# A minibinder against a gamma-glutamylcyclotransferase family protein

The target is a gamma-glutamylcyclotransferase family protein from Eubacteriales.

Target sequence: MKLYIAYGSNLNVEQMKHRCPTAKLVGTGTLENCILDFRCMSSLAFATIHSKVGHYVPVAYWEIDRTAEYTLDVYEGYPRLYDKQLLPITKDGKTQKAIIYVMNELATPGLPSRSYVQTIYKGYLDLGLNVKDLEKICENCGFSLRDML

Starting binder: QEETYRLTRSQARYLAILAQQLAQNGNEDAEELVRKLAEALARQAARGGEDDDEPVVTVSLDELRRVVSEEEILAVLRE

Predicted structure:
């Protein structure tokens, strides 16, 4: 069993259970010193993160098995679209590594679709994440969350 | 057309990347295709097979045309 960090559409509990029926939501939190933006490799933009001191990104933690990891690799287009990294996290005084998908550095800024943003927004509601954080992310990327909903 | 294609692991992975972009934008045909590809690829990986020449999934030309362009179909088949 491995830990997986979601920060985009896999915050949506219904979507994640559909994709990975064996996955277990184990908590939420924030990634410190990161920002989220939307980037594309071809035509459509999707969420990714970058290092940025003093900023944070709301996340969910999923416990996944090998089958779920194989499935996520497909949905994320690993290794072509997203790279897969191991990020150390500390929980209850115990340090463990969690899987996170981060988009290839060749990706350029782009506008996400309404449907994609709505999926992320539903994830924030499902998990009790602060919608103001998502609003700020959207503003920083040049669009209004309200206009997407 | 009733033409079908037996895709290798590399071809199925590339098709999934193309289809996932539309699936995440609400395209139901693309979502169904990505799920089919993901299930086949995960099953093959669980068996421990790494033979990239072995077909992992069959798709029809109709399935492909609902999701990707003719140029993209050719790119997948040449992968």
């Amino acid at each position: 069993m491995k830990l997986y960090i979601a920060y985009g559409s896999n915050l949506n509990v219904e979507q994640m259970k559909h994709r990975c029926p064996t996955a277990k939501l184990v908590g939420t939190g924030t990634l410190e010193n990161c920002i989220l933006d939307f980037r594309c490799m071809s035509s459509l933009a999707f969420a990714t993160i970058h290092s940025k001191v003093g900023h944070y990104v709301p996340v969910a933690y999923w416990e996944i098995d090998r089958t779920a990891e194989y499935t996520l690799d497909v949905y994320e287009g690993y290794p072509r679209l997203y790279d897969k990294q191991l990020l150390p996290i500390t929980k209850d005084g115990k340090t463990q590594k969690a899987i996170i998908y981060v988009m290839n550095e060749l990706a350029t800024p782009g506008l996400p679709s309404r449907s994609y943003v709505q999926t992320i927004y539903k994830g924030y509601l499902d998990l009790g994440l602060n919608v103001k954080d998502l609003e700020k992310i959207c503003e920083n990327c040049g669009f209004s969350l309200r206009d997407m909903l | 057309q009733e033409e079908t294609y037996r895709l290798t692991r590399s071809q199925a992975r590339y098709l999934a990347i193309l289809a996932q972009q539309l699936a995440q934008n609400g395209n139901e045909d693309a979502e169904e295709l990505v799920r089919k590809l993901a299930e086949a690829l995960a099953r093959q990986a669980a068996r421990g097979g790494e033979d990239d020449d072995e077909p992992v999934v069959t798709v029809s030309l109709d399935e492909l045309r609902r999701v990707v362009s003719e140029e993209e179909i050719l790119a997948v088949l040449r992968e």

Every structure and effect described here comes from a computed prediction of the interface, not from measurement.

## Y14->W/A16->V

When it comes to Y14->W/A16->V, predicted binding gets far worse than for the starting binder, the initial baseline. On the binder's first helix, Y14 and A16 only graze target R80 and V74, respectively, and their larger replacements rest against those residues. The closer contact does not explain the loss, and neither swap can be blamed separately.

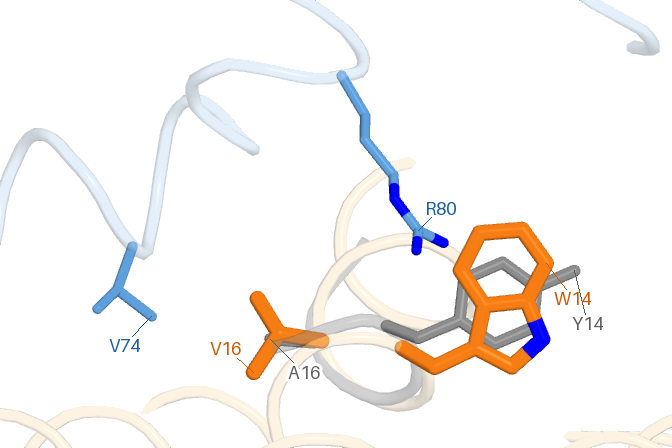
Y14->W/A16->V near target R80 and V74, with old side chains gray, new ones orange and target residues blue. In every panel, a dashed line is a polar contact in that particular model; some don't hold up in repeat predictions, and the text doesn't count them.

## N25->H

Should the binder carry N25->H, its affinity is predicted to fall. N25, on the first helix, lies against target L44 and hydrogen-bonds to S113. Histidine keeps both partners, reaches target F46, P112 and Y116, and adds backbone hydrogen bonds. This wider footprint offers no clear reason for the decline.

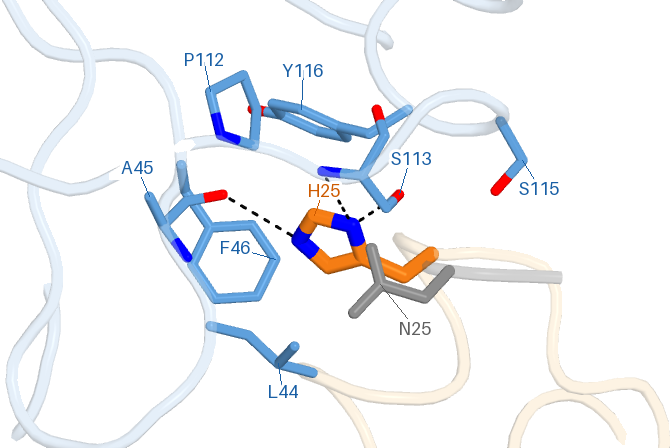
N25->H among target L44, F46, P112, S113 and Y116.

## E31->P/V34->I/A46->V

E31->P/V34->I/A46->V gives a worse predicted binder. Along the second helix, I34 meets target Y75 as valine does, and V46 newly reaches target Y70. P31 gives up light contact with target H18 and Y75, while binder N25 loses its hydrogen bond to target S113. Proline, lacking a backbone hydrogen-bond donor, may disturb the helix, but its effect is not isolated.

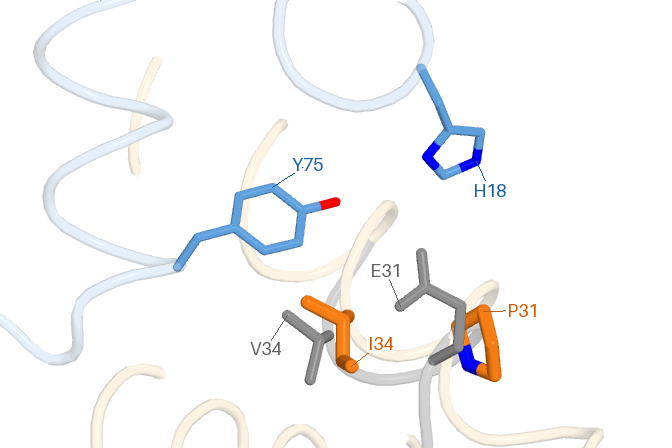
E31->P/V34->I beside target H18 and Y75.

## Q20->Y/Q24->M/A45->F

The bottom line on Q20->Y/Q24->M/A45->F is much poorer predicted binding. In the baseline, binder Q20 brushes target Y75, Q24 lies against target F46, and A45 against target Y70. With more hydrophobic side chains at all three positions, the candidate cannot be placed reliably on the target, so there are no new contacts to interpret.

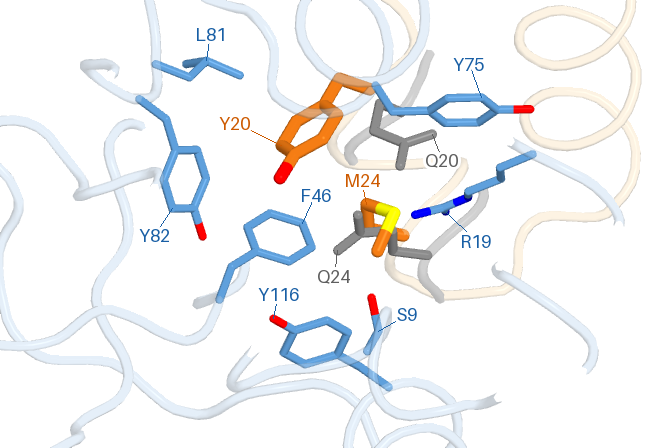
Q20->Y/Q24->M with target S9, R19, F46, Y75 and Y116.

## L22->V/A45->V

The change is L22->V/A45->V, and the binder's modelled hold is about as tight as before. The first swap removes a faint contact with target L44, while V45 leans on target Y70 just as alanine does. Binder Q21 gains hydrogen bonds to target S43 and the L44 backbone, perhaps offsetting the one N25 loses to target S113. The starting binder remains the baseline.

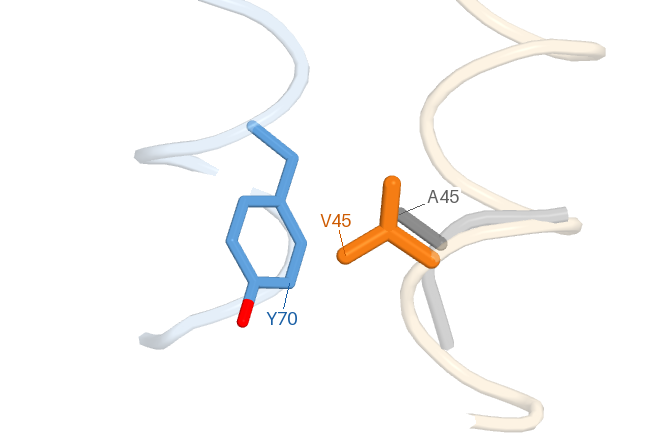
A45->V next to target Y70.

## A45->R

Now, with A45->R, predicted binding gets better, and this candidate becomes the baseline. Arginine preserves the second helix's contact with target Y70 and adds a salt bridge to D73. Binder A42 also settles against that tyrosine. The likely advantage is a long side chain that can lie along the ring while delivering a positive charge to the aspartate.

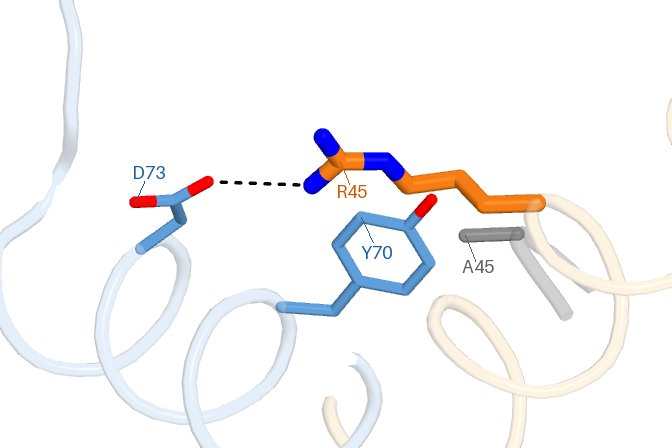
A45->R with target Y70 and D73.

## A38->G/R45->I/A46->H

Should the binder carry A38->G/R45->I/A46->H, its affinity is expected to fall sharply. I45 still meets target Y70 but cannot pair with D73, and H46 finds no stable partner. Glycine at binder position 38 weakens packing against target T71 and V74, and binder L41 also loses its hold on that valine. The missing charge and glycine's poor helix-forming tendency could both contribute.

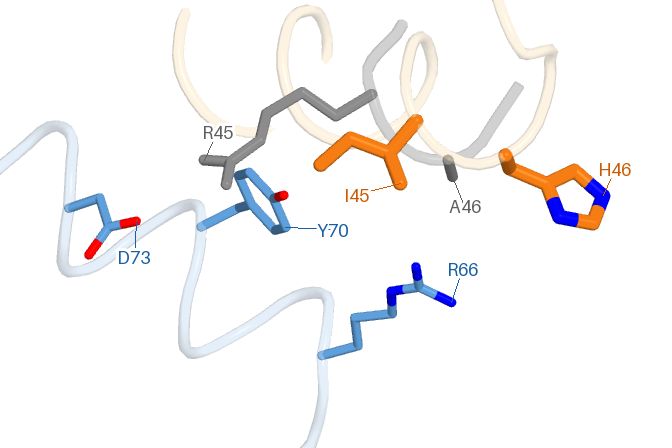
R45->I/A46->H near target R66, Y70 and D73.

## Q20->N/A46->L

Q20->N/A46->L makes a better predicted binder, and both swaps join R45 in the baseline. On the first helix, the shorter amide trades packing against target L81 for a hydrogen bond to the target's Y75 backbone. On the second, where A46 only skims target Y70, leucine spreads across R66, T67 and Y70. Either the new bond or the broader coverage may supply the gain.

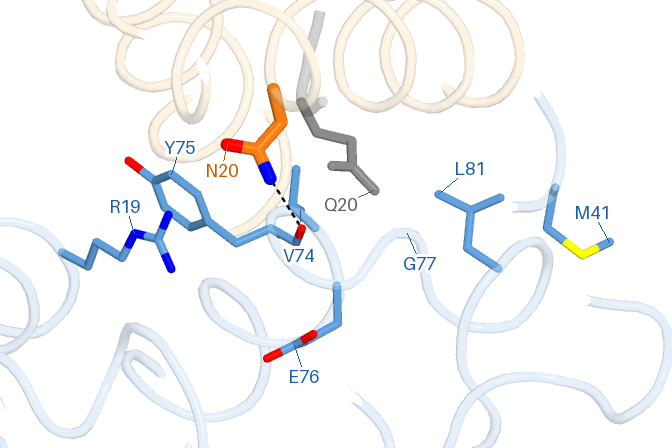
Q20->N amid target R19, V74, Y75, G77 and L81.

## L41->Y

For L41->Y, the bottom line is poorer computed binding. L41, on the second helix, sits against target V74, and tyrosine extends that contact to Y70. However, binder A42 loses target Y70, R45 loses its salt bridge to target D73, and Q24 its hydrogen bond to target S9. The bulky ring seems to intrude on a surface its neighbors already use well.

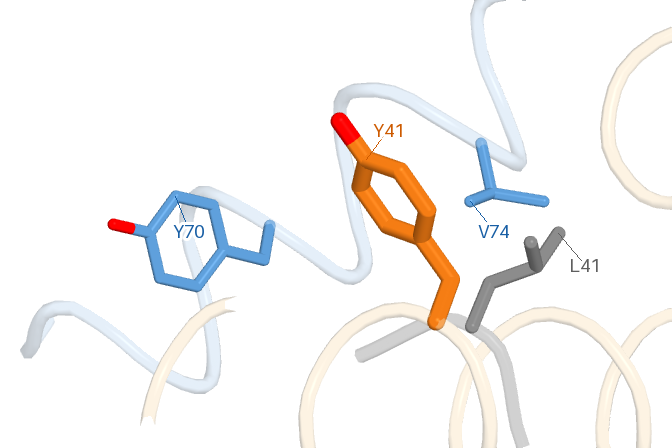
L41->Y beside target Y70 and V74.

## N25->H with N20, R45 and L46

The change is again N25->H, now on the current baseline, and the predicted hold is looser. Histidine lies against target L44 and S113 but lacks asparagine's hydrogen bond to the latter, and binder Q24 loses its bond to target S9. The earlier histidine candidate keeps the S113 bond and still declines, so that loss cannot be the whole explanation.

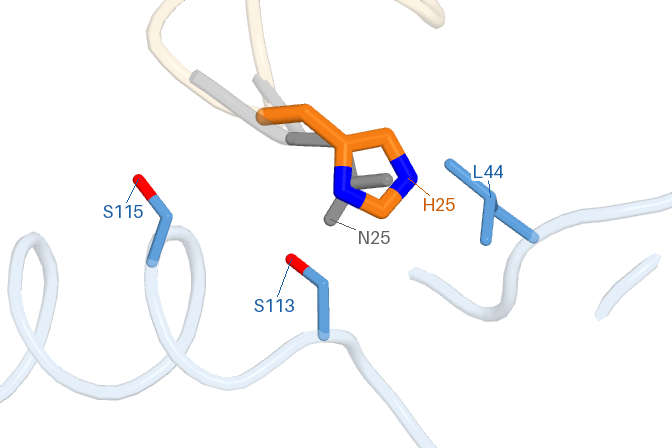
N25->H near target L44, S113 and S115.

## A23->R/Q24->E

When it comes to A23->R/Q24->E, modelled binding gets far worse. On the first helix, E24 retains packing against target F46 and Y116 and forms a salt bridge with R19, but lacks glutamine's hydrogen bond to S9. Binder position 23, previously without a stable contact, now reaches target Y75 and brings a positive charge close to target R19. That repulsion plausibly outweighs the new attraction.

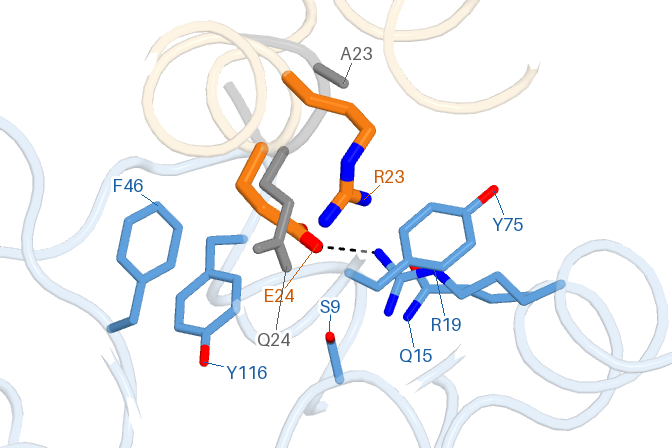
A23->R/Q24->E with target S9, R19, F46, Y75 and Y116.

## Y14->R/Q24->S

Should the binder carry Y14->R/Q24->S, its predicted affinity falls. In this baseline Y14 rests on target R80, whereas R14 makes no lasting contact, and binder E79 loses its salt bridge to the same arginine. S24 still touches target F46 but no longer S9 or Y116. An ill-suited charge and a shortened reach are both possible causes.

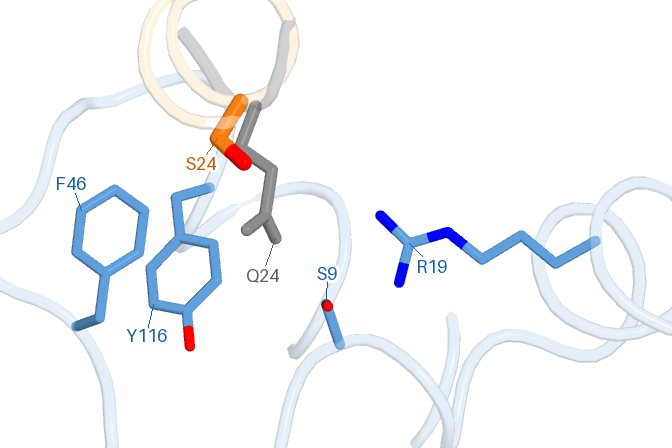
Q24->S near target S9, R19, F46 and Y116.

## I17->Y/A38->S

I17->Y/A38->S yields a far worse predicted binder. I17, on the first helix, fits against target loop residues G77, R80 and L81, of which tyrosine keeps only R80. At binder position 38, serine stays on target V74 but exchanges Y75 for T71. The ring may fit the loop poorly, and a hydroxyl may be unwelcome beside valine, though the two effects cannot be separated.

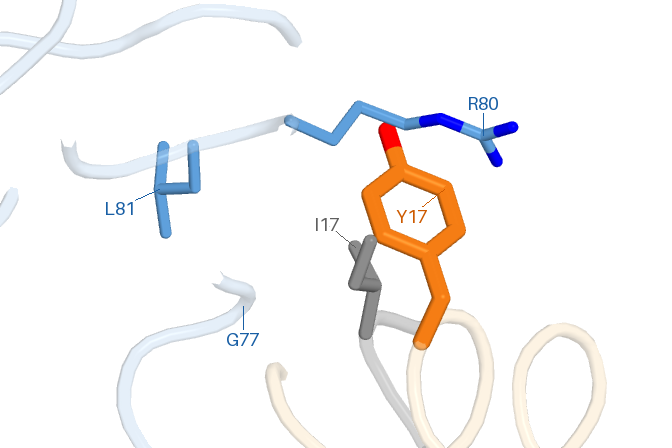
I17->Y at target G77, R80 and L81.

## Q24->D/L46->R

The bottom line on Q24->D/L46->R is a large drop in predicted binding. D24 keeps target F46 and Y116 and pairs with R19, but loses the hydrogen bond to S9. R46 hydrogen-bonds to target T67 and stays on Y70, yet gives up leucine's packing against R66 and T67. The new polar contacts apparently fail to make up for these losses.

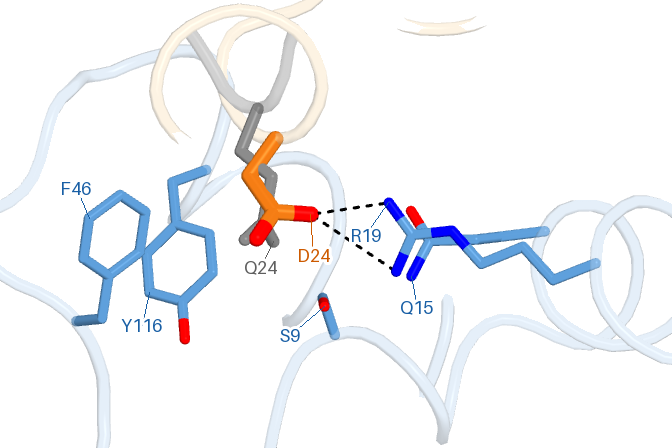
Q24->D among target S9, Q15, R19, F46 and Y116.

## L46->V/E79->D

The change is L46->V/E79->D, and the computed hold is much looser. Valine touches target T67 and Y70 but no longer R66. At the binder's C-terminus, aspartate does not reproduce glutamate's salt bridge to target R80, and binder Y14 also comes away from that arginine. Both swaps conserve chemistry while shortening the side chain, which suggests that reach matters.

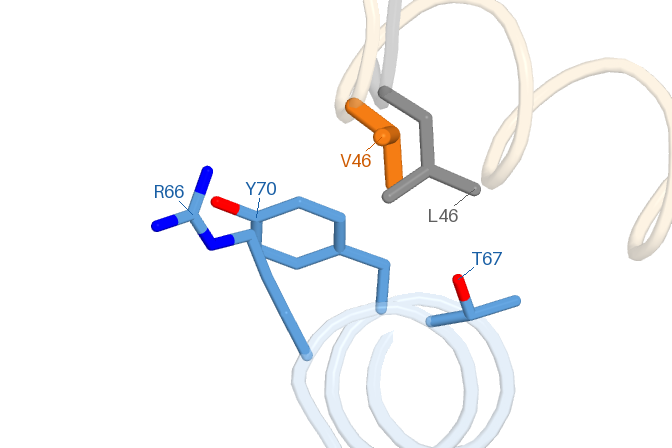
L46->V beside target R66, T67 and Y70.

## A16->E/Q21->G/R35->Y

With A16->E/Q21->G/R35->Y, predicted binding gets far worse. In the baseline, A16 grazes target V74, Q21 hydrogen-bonds to target S42 and lies against F46, and R35 bonds to target H18. The candidate has no dependable modelled placement. Removing the Q21 side chain or putting a charge near the target's valine could be costly, but both ideas are conjecture.

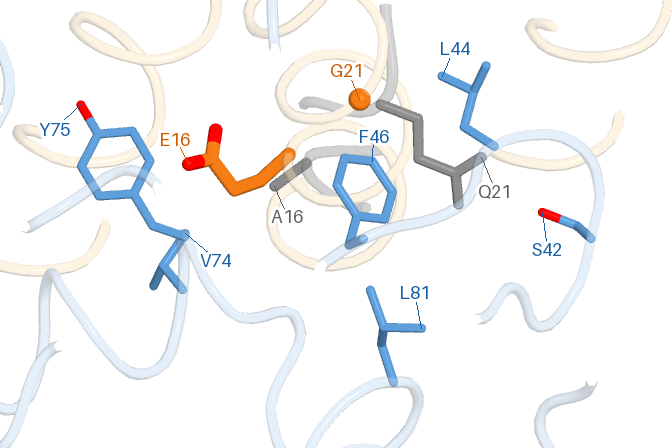
A16->E/Q21->G with target S42, L44, F46 and V74.

## A23->Q/Q24->E/E79->Q

Should the binder carry A23->Q/Q24->E/E79->Q, its affinity is predicted to rise, and all three swaps enter the baseline. Target R19 now makes a salt bridge with binder E24 and hydrogen bonds with Q23 and N20. E24 also preserves the bond to target S9 and the packing against F46 and Y116, adding a backbone-to-backbone bond with Y116. Q79 gives up the salt bridge to target R80.

E24 also appears in the much poorer candidate with R23, so a neutral neighbor may be what lets the acid work, although no swap here is tested alone.

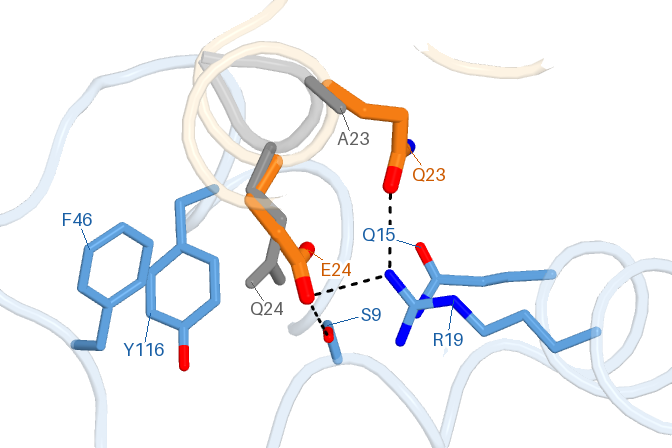
A23->Q/Q24->E with target S9, Q15, R19, F46 and Y116.

## L46->D

L46->D makes a worse predicted binder. Aspartate forms a salt bridge with target R66 and still meets Y70, but loses leucine's packing against R66 and T67. This single swap suggests that nonpolar coverage is worth more here than a charge pair, which must compete with water.

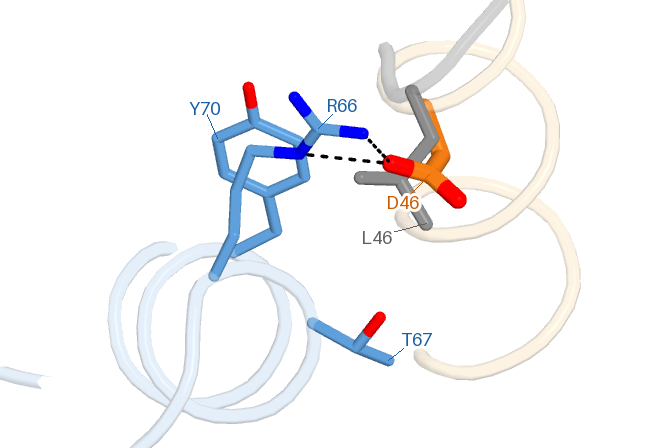
L46->D near target R66, T67 and Y70.

## Q20->N/A23->Q/Q24->E/A45->R/A46->L/E79->Q

The best design overall carries these six swaps and is predicted to bind far better than the starting binder, with a confidently modelled interface.

Final binder: QEETYRLTRSQARYLAILANQLQENGNEDAEELVRKLAEALARQRLRGGEDDDEPVVTVSLDELRRVVSEEEILAVLRQ

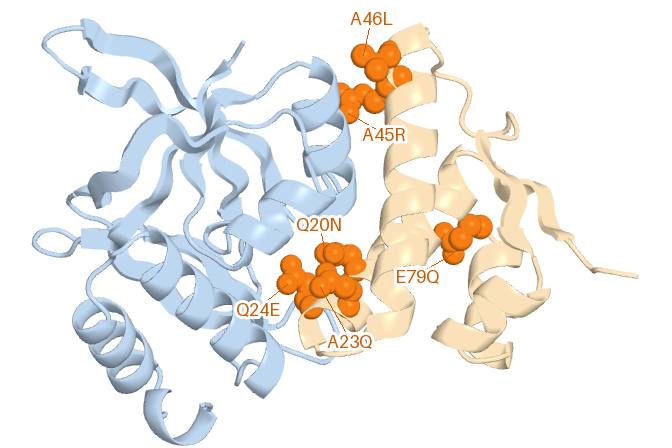
The whole final complex, with the target pale blue, the binder pale orange and side chains that differ from the start as orange spheres.

## What this target wants from a binder

On the binder's first helix, the predictions favor a polar group around target R19: neutral amides at positions 20 and 23, and a glutamate at 24 that also reaches target S9. They favor keeping I17 against the target's G77, R80 and L81 loop, Q21 on target S42 and F46, and N25 on target S113.

On the second helix, they favor modest nonpolar side chains, V34, A38, L41 and A42, over target Y70, V74 and Y75. Position 45 does best with arginine, which reaches target D73, and position 46 with leucine, which spans target R66, T67 and Y70.

Single swaps argue against histidine at binder position 25, tyrosine at 41 and aspartate at 46. Combined swaps warn, less specifically, against a positive charge at 23, shorter side chains at 24 or 46, and glycine or proline in the contacting helices. Extra contacts alone do not ensure better predicted binding, particularly when they displace those of a neighbor.